# Fitting a nanobody to an acidic site on a DUF596 protein

The site on this target, a DUF596 domain-containing protein from Streptomyces, mixes acidic side chains with exposed aromatic rings and methionines. Covering nonpolar groups is generally favorable, but stripping water from a carboxylate is costly, and a binder here meets both at once.

Target sequence: MKDHLIPLVKEMLIEGEDDWVMVDFLIGVAEEFASPRGEDFRDVSLELLRELLREEVMEIGDLGHTGFEPWPLGVDDSVARFKEGCESHDWDPMGALWWLANTEKGARWLENIH

Starting nanobody (VHH): QVQLQESGGGLVQPGGSLRLSCAASGFTISSHDMYWVRQAPEKGLEWVSVIYARYGFIYYADSVKGRFTVSRDNAKNTLYLQMNSLKPEDAAQYYCAKDLKGIFLGDPDVRGQGTQVTVSS

The two are predicted to dock like this:
């Protein structure tokens, strides 16, 4: 896990502890981190999603009528789809896109850093 | 101890407005992520809106953007859904919930009884 992302990964996993999390929340977390550092929040968002998926601590997917449905894609394809969706909504999807869910590994990771 | 009670549903004409209320007891609504979800007989459950406690983010489903507004009254421990420009497709049983995953998995303890919104021409 990349050291500079650890605080952001923790925030995502805390929010996902009891519930599925909208990707809009990930973008907001990235903006809060990037703004005071003069960084591009879009790049931070992509880096954060890649780390969450690569470390297998969260999954990304659709919210269907029966609940969370994880994408059957690999990390690179998932990040590419996320990027395209965000770009088509000017990085302000406002609930139009996708959701994130903690994995068992993510839940254990969060417990071990307490 | 945790209870949610939805109210304010009713019959309205297309283009009309309603304000739904969700009175909470046993917890403080401003400290939790809060959701509105609706269920029409033929469509299953549909997420409508969220207000995240962390950072204060508010989001809406595409189908209701610009027409619906979520708000809270912390003094009354009550969540609201202002619904304007109502359409026949908005007709549903509306639930507030403090747990989105729980309501989708059928846990009755995470939501109220719901309130019915009917839109008729």
């Amino acid at each position: 896990m990349k050291d500079h992302l650890i605080p952001l990964v923790k925030e995502m996993l805390i929010e996902g502890e009891d519930d599925w999390v909208m990707v809009d929340f990930l973008i907001g977390v990235a903006e809060e981190f990037a703004s005071p550092r003069g960084e591009d929040f879009r790049d931070v968002s992509l880096e954060l999603l890649r780390e969450l998926l690569r470390e297998e601590v969260m999954e990304i997917g659709d919210l269907g009528h029966t609940g969370f449905e994880p994408w059957p894609l690999g990390v690179d394809d998932s990040v590419a789809r996320f990027k395209e969706g965000c770009e088509s909504h000017d990085w302000d999807p406002m609930g139009a896109l996708w959701w994130l869910a903690n994995t068992e590994k993510g839940a254990r990771w969060l417990e071990n850093i307490h | 101890q945790v209870q949610l009670q939805e109210s304010g549903g009713g019959l309205v004409q297309p283009g009309g407005s309603l304000r739904l209320s969700c009175a909470a007891s046993g917890f403080t609504i401003s400290s939790h992520d809060m959701y509105w979800v609706r269920q029409a007989p033929e469509k299953g459950l549909e997420w409508v809106s969220v207000i995240y406690a962390r950072y204060g983010f508010i989001y809406y489903a595409d189908s209701v953007k610009g027409r619906f507004t979520v708000s809270r009254d912390n003094a009354k421990n009550t969540l609201y859904l202002q619904m304007n420009s109502l359409k026949p497709e908005d007709a549903a049983q509306y639930y507030c919930a403090k747990d989105l995953k729980g309501i989708f998995l059928g846990d009755p303890d995470v939501r109220g009884q719901g309130t019915q919104v009917t839109v008729s021409s």

The structures here are predicted, and every binding verdict is computed from them rather than measured. Residues are numbered sequentially along each chain, not by an antibody scheme. Each round mutates the template, meaning the best binder so far.

## CDR1 and its surroundings

Round 1. What does Ser31→Asp do in CDR1?

Prediction: Affinity is essentially unchanged in the model, and the starting design remains the template. Neither serine nor aspartate keeps a steady contact with the target, so the added charge probably sits in solvent. The binder's Arg54 stops touching target Phe25, at no evident cost.

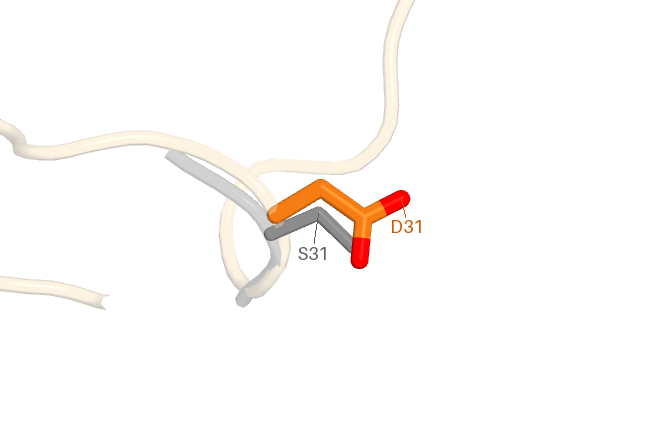
Ser31→Asp, with the old side chain gray and the new one orange; target residues, blue in these close-ups, are too distant to appear here. Dashes in these pictures mark polar contacts in a single prediction; the text follows the consensus of the predictions, so the two can differ.

Round 2. How does Asp33→Tyr, two positions along, fare?

Prediction: Predicted affinity increases, and Tyr33 joins the template. The aspartate holds a negative charge near target Glu15, whereas tyrosine lies against that glutamate and hydrogen-bonds to it. Exchanging repulsion for a neutral donor is the likely benefit. Among other shifts, the binder's Val50 and Phe57 meet target Met22 as its Trp47 lets go, and its Tyr35 leaves target Asp19.

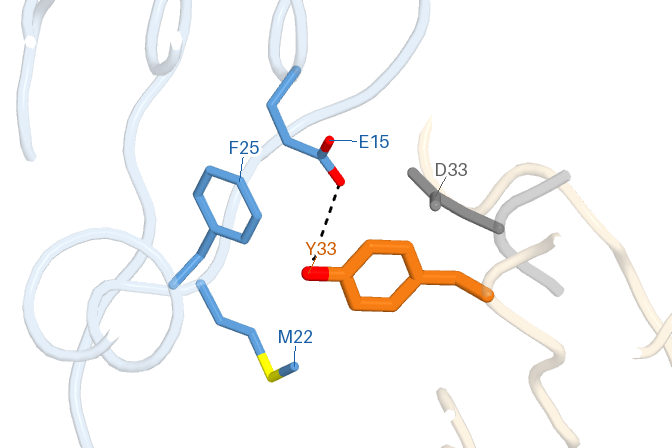
Asp33→Tyr beside target Glu15, Met22 and Phe25.

## CDR2 and the start of CDR3

Round 3. What follows from Tyr59→Ile in CDR2?

Prediction: Predicted affinity decreases sharply, so Tyr59 stays. Its ring rests on target Met22, Asp24, Met94 and Gly95. The isoleucine variant cannot be placed on the target with confidence, leaving no new contacts to inspect. A short, branched side chain may be unable to span this patch.

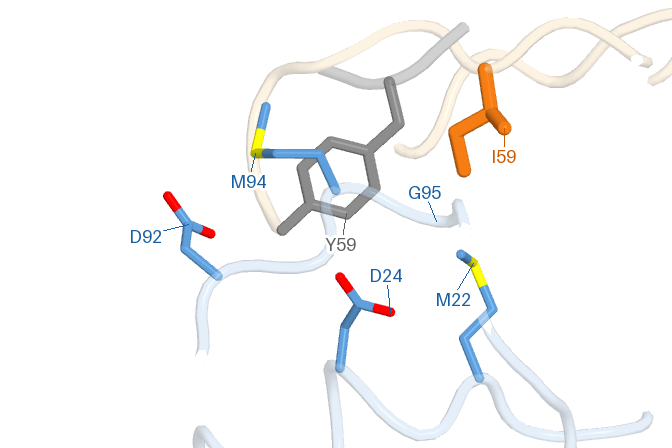
Tyr59→Ile with target Met22, Asp24, Asp92, Met94 and Gly95.

Round 4. What happens when Tyr55→Phe in CDR2 accompanies Asp99→Asn in CDR3?

Prediction: The pair increases predicted affinity, and both are carried forward. Phe55 gives up tyrosine's hydrogen bond to target Glu32 but still lies against Phe25, Gly28 and Glu32, and adds Val29 on the same target helix. Asn99 removes a negative charge near target Asp19, nestles against that residue and hydrogen-bonds to the backbone of target Asp18. Better nonpolar packing and less repulsion are both plausible, and this round cannot separate them.

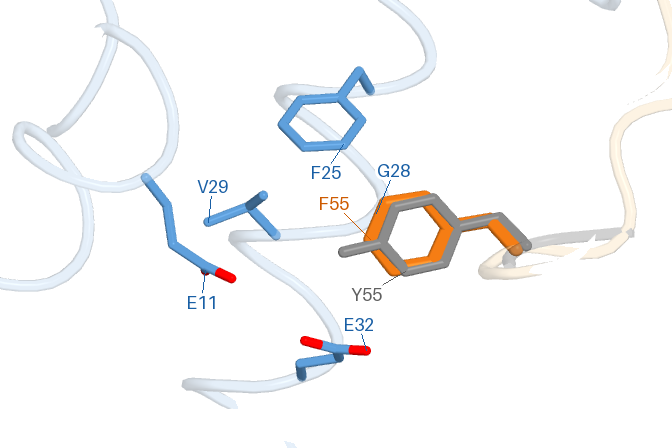
Tyr55→Phe among target Glu11, Phe25, Gly28, Val29 and Glu32.

Round 5. How does the template respond to Phe55→Ile?

Prediction: Modelled affinity decreases, and Phe55 is retained. Isoleucine is also hydrophobic, yet it keeps none of the ring's contacts with the target helix. The binder's neighboring Arg54 also loses its salt bridges to target Glu11 and Glu32, suggesting that the ring helps seat this stretch of CDR2. A new backbone hydrogen bond between binder Leu45 and target His65 does not compensate.

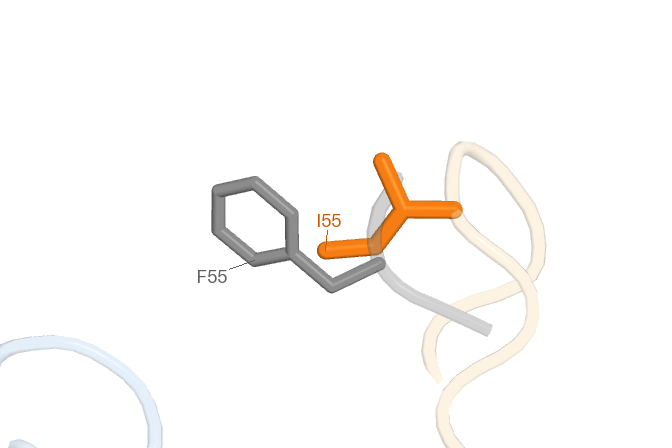
Phe55→Ile, with the old binder laid onto the new pose and no target residue near enough to draw.

Round 6. What about Phe55→Tyr together with Asn99→Pro?

Prediction: There is a large decrease in predicted affinity, and neither mutation is kept. No reliable complex emerges to compare with the template's contacts at the target's helix, Asp18 and Asp19. Since earlier templates accommodate Tyr55, suspicion falls on proline, which lacks asparagine's hydrogen-bonding amide and may distort the CDR3 backbone.

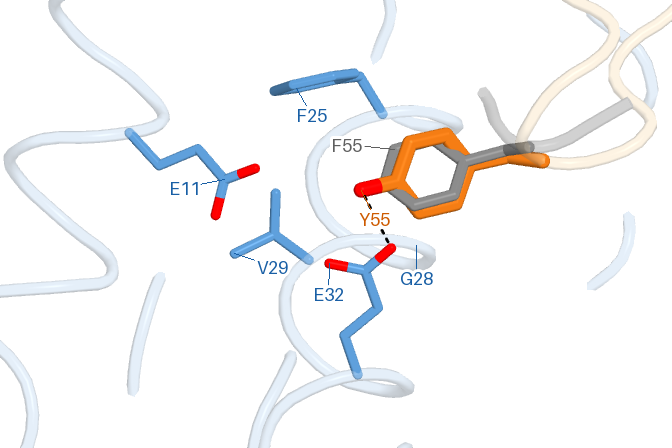
Phe55→Tyr with target Glu11, Phe25, Gly28, Val29 and Glu32.

Round 7. What do the adjacent mutations Arg54→Asn and Phe55→Leu produce?

Prediction: Together they decrease predicted affinity, leaving the template as it is. Asn54 has neither the charge nor the reach for arginine's salt bridges to target Glu11 and Glu32, and Leu55 finds no lasting hold where the ring lay. The binder's Phe57 also parts from target Asp24. Either mutation could account for the decline.

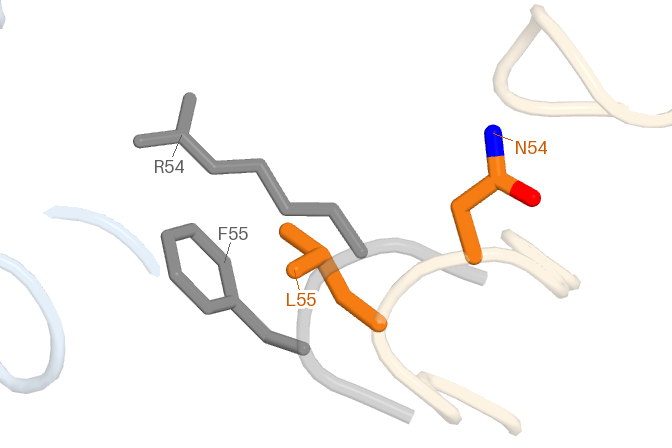
Arg54→Asn and Phe55→Leu, with the old binder laid onto the new pose and no target residue in drawing range.

## Across the three loops

Round 8. What is the effect of Tyr35→Lys in CDR1 with Lys101→Glu in CDR3?

Prediction: Computed affinity decreases steeply, and both are discarded. In the template, Tyr35 touches target Trp99, while Lys101 lies along target Asp19 and Trp20 and hydrogen-bonds to Asp19 through its own backbone. The variant has no dependable placement. Glutamate beside that aspartate would probably be repelled, though replacing a ring with lysine could also contribute.

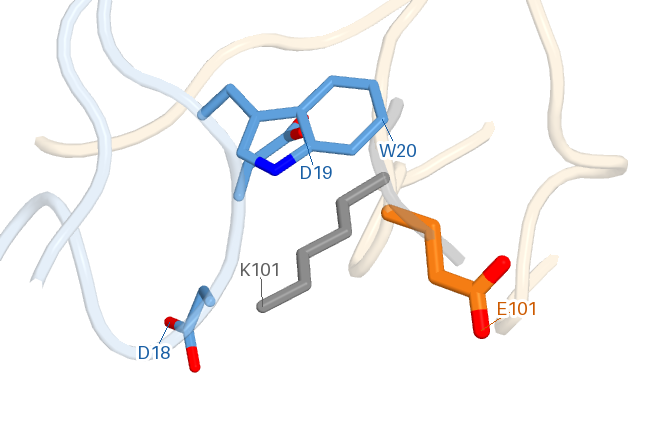
Lys101→Glu near target Asp18, Asp19 and Trp20.

Round 9. How does Tyr59→Trp affect the design?

Prediction: Predicted affinity decreases greatly, so the template keeps tyrosine. Tryptophan still reaches target Met22, Asp24 and Met94 but misses Gly95, and the binder's Tyr35 loses target Trp99. These modest changes do not fully explain so large a drop. Taken with the isoleucine result, they suggest a patch that is particular about side-chain shape.

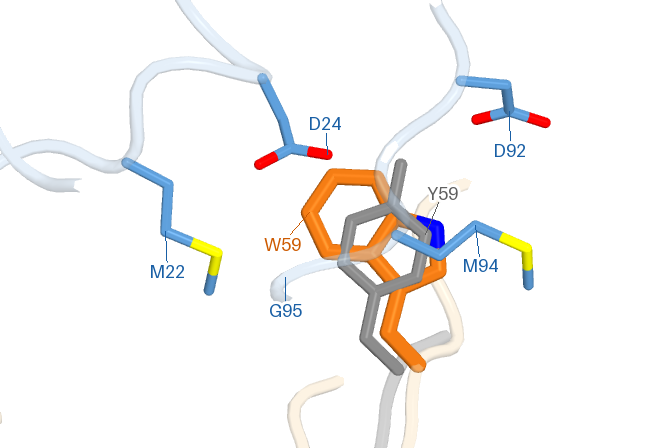
Tyr59→Trp against target Met22, Asp24, Asp92, Met94 and Gly95.

Round 10. What comes of Lys98→Tyr at the base of CDR3?

Prediction: The mutation brings a large decrease in predicted affinity and is not adopted. Lys98 only grazes target Asp19, yet the tyrosine variant yields no trustworthy complex. Direct contacts explain little here. The lysine may support the loop's shape or supply a useful positive charge near an acidic surface.

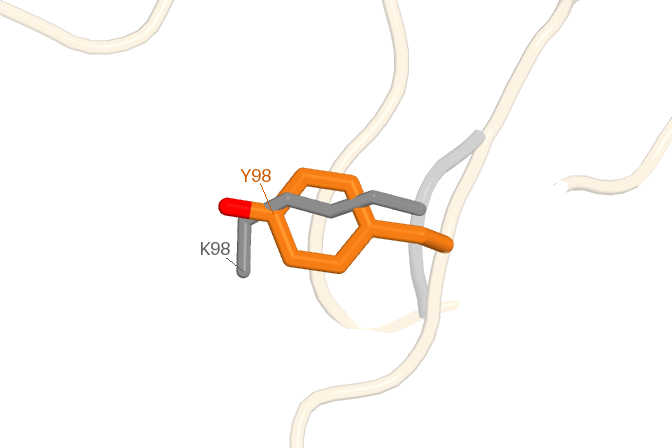
Lys98→Tyr, with the variant laid onto the template's pose and no target residue close enough to show.

Round 11. Where does Phe55→Gly combined with Asn99→Asp lead?

Prediction: Expected affinity decreases sharply, and the template stands. The variant's position on the target is uncertain. Glycine removes the ring that covers the target helix, while aspartate restores a negative charge at a position beside target Asp19. Both are plausible liabilities, but this pair alone cannot apportion the loss.

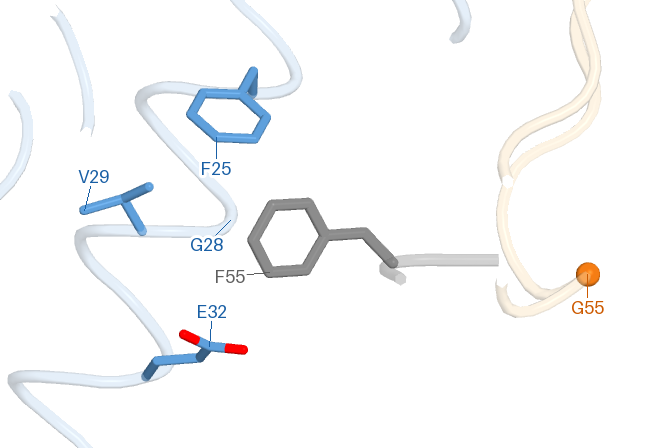
Phe55→Gly, with the variant laid onto the template's pose beside target Phe25, Gly28, Val29 and Glu32.

Round 12. What if CDR1 takes both Tyr33→Leu and Tyr35→Met?

Prediction: Predicted affinity decreases, so both tyrosines remain. Leu33 does not maintain the contact with target Glu15, and Met35 merely brushes target Asp19, whereas Tyr35 rests on target Trp99. The binder's Phe57 also loses target Phe25, although its Leu100 gains target Leu63. Hydrophobicity alone seems an inadequate substitute for at least one of the tyrosines.

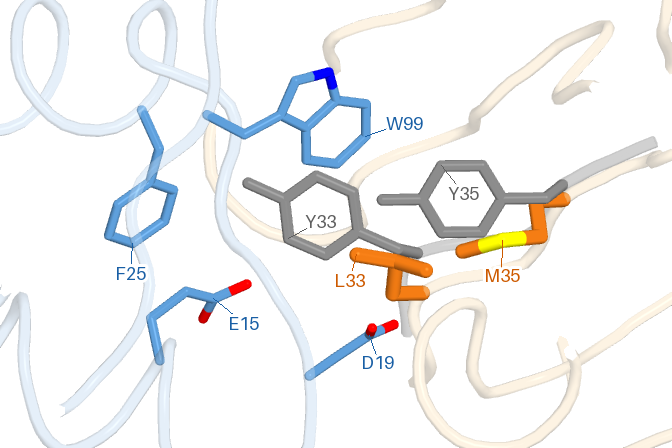
Tyr33→Leu and Tyr35→Met with target Glu15, Asp19, Phe25 and Trp99.

## CDR2 at the target helix

Round 13. What does Phe55→Val change?

Prediction: A decrease in predicted affinity leaves Phe55 in place. Valine behaves like isoleucine, with no steady hold on target Phe25, Gly28, Val29 or Glu32. Again the binder's Arg54 loses both salt bridges while its Leu45 gains a backbone hydrogen bond to target His65. The repeated pattern suggests that β-branched side chains cannot seat the loop as a flat ring does.

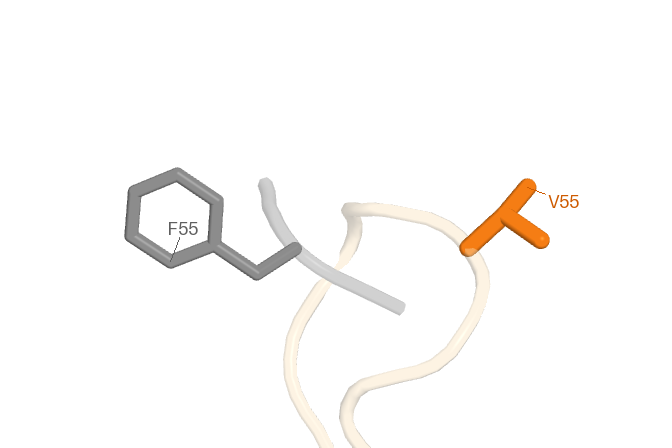
Phe55→Val, with the old binder laid onto the new pose and no target residue near enough to appear.

Round 14. And Phe55→Gly on its own?

Prediction: Modelled affinity decreases steeply, and the mutation is dropped. With the helix-facing ring gone, no convincing complex forms even though binder Asn99 is present, so glycine alone suffices for a loss like that in round 11. It fares worse than valine or isoleucine, which also lack steady contacts, perhaps because it additionally loosens the CDR2 backbone.

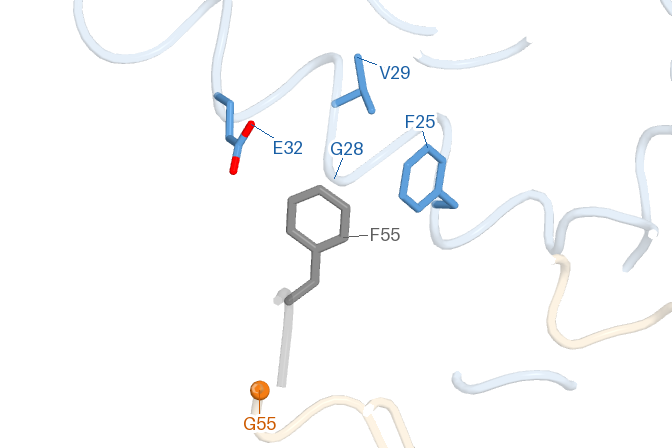
Phe55→Gly alone, laid onto the template's pose with target Phe25, Gly28, Val29 and Glu32.

## CDR3 and the edge of CDR1

Round 15. What results from Ile103→Val in CDR3?

Prediction: Predicted affinity increases, and Val103 enters the template. Neither side chain has a steady target contact, so the contacts do not explain the gain. The binder's Tyr35 even loses target Trp99, a warning against blaming that same loss for earlier declines.

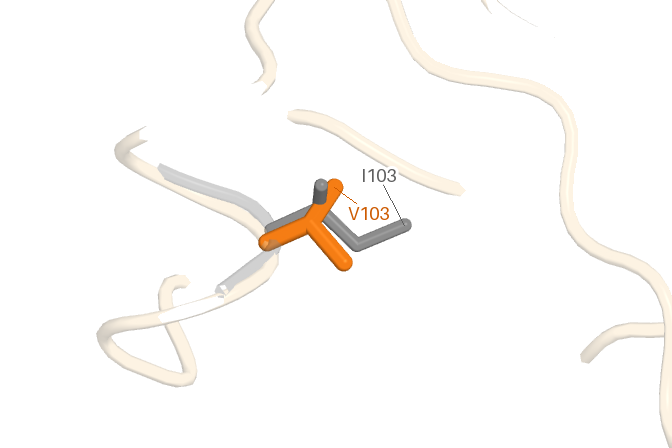
Ile103→Val, with no target residue close enough to draw.

Round 16. How do Ile29→Phe in CDR1 and Leu100→Ile in CDR3 fare together?

Prediction: They increase predicted affinity, and both are kept. Position 29 has no steady target contact before or after. Ile100 preserves leucine's backbone hydrogen bond to target Asp19 and its fit against target Trp20 and Trp99. Elsewhere, binder Tyr35 regains target Trp99, and binder Tyr52 meets target Phe25 as binder Arg54 leaves it. The loops may settle slightly differently, but neither mutation can be credited alone.

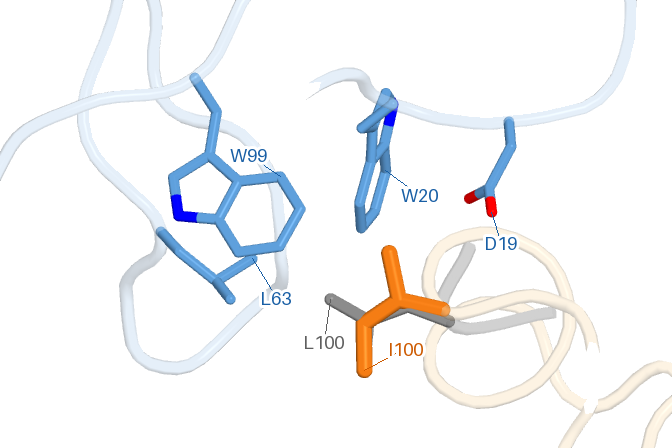
Leu100→Ile with target Asp19, Trp20, Leu63 and Trp99.

## The whole interface

The best design overall comes from round 16 and carries Ile29→Phe, Asp33→Tyr, Tyr55→Phe, Asp99→Asn, Leu100→Ile and Ile103→Val. Its predicted affinity is far higher than that of the starting nanobody, and its interface is modelled with confidence.

Final sequence: QVQLQESGGGLVQPGGSLRLSCAASGFTFSSHYMYWVRQAPEKGLEWVSVIYARFGFIYYADSVKGRFTVSRDNAKNTLYLQMNSLKPEDAAQYYCAKNIKGVFLGDPDVRGQGTQVTVSS

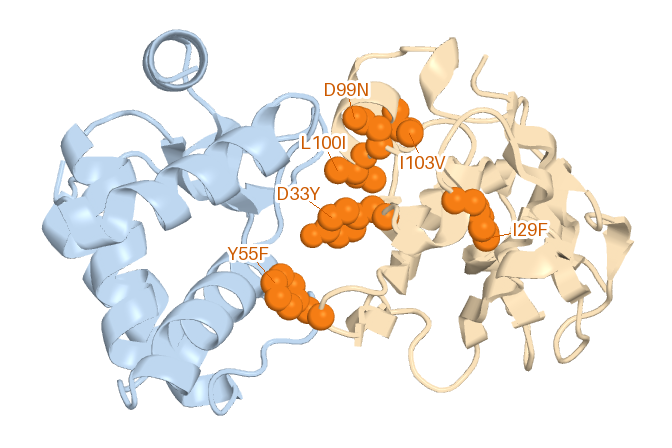
The final complex, with the target pale blue, the binder pale orange and the side chains that differ from the start shown as orange spheres.

The predictions favor a binder that lays aromatic rings on this target's nonpolar patches and meets its acids with neutral donors or positive charge. In CDR2, that means Phe55 against the target helix from Phe25 to Glu32, Arg54 bridging target Glu11 and Glu32, and Tyr59 over target Met22, Met94 and Gly95. In CDR1, Tyr33 is favored over aspartate beside target Glu15.

In CDR3, the favored arrangement has neutral Asn99 next to target Asp19, which also receives backbone hydrogen bonds from binder Ile100 and Lys101. An aliphatic side chain at binder position 100 covers target Trp20 and Trp99, and binder Lys98 is worth preserving despite its slight contact. The binder's Trp47, Val50, Tyr52, Phe57 and Phe104 add further packing, though no round tests them.

The predictions argue against acidic side chains facing target Glu15 and probably Asp19, against aliphatic residues or especially glycine at binder position 55, against proline at 99, and against isoleucine or tryptophan at 59. At positions 55 and 59, they favor a ring of suitable size and shape over hydrophobicity alone.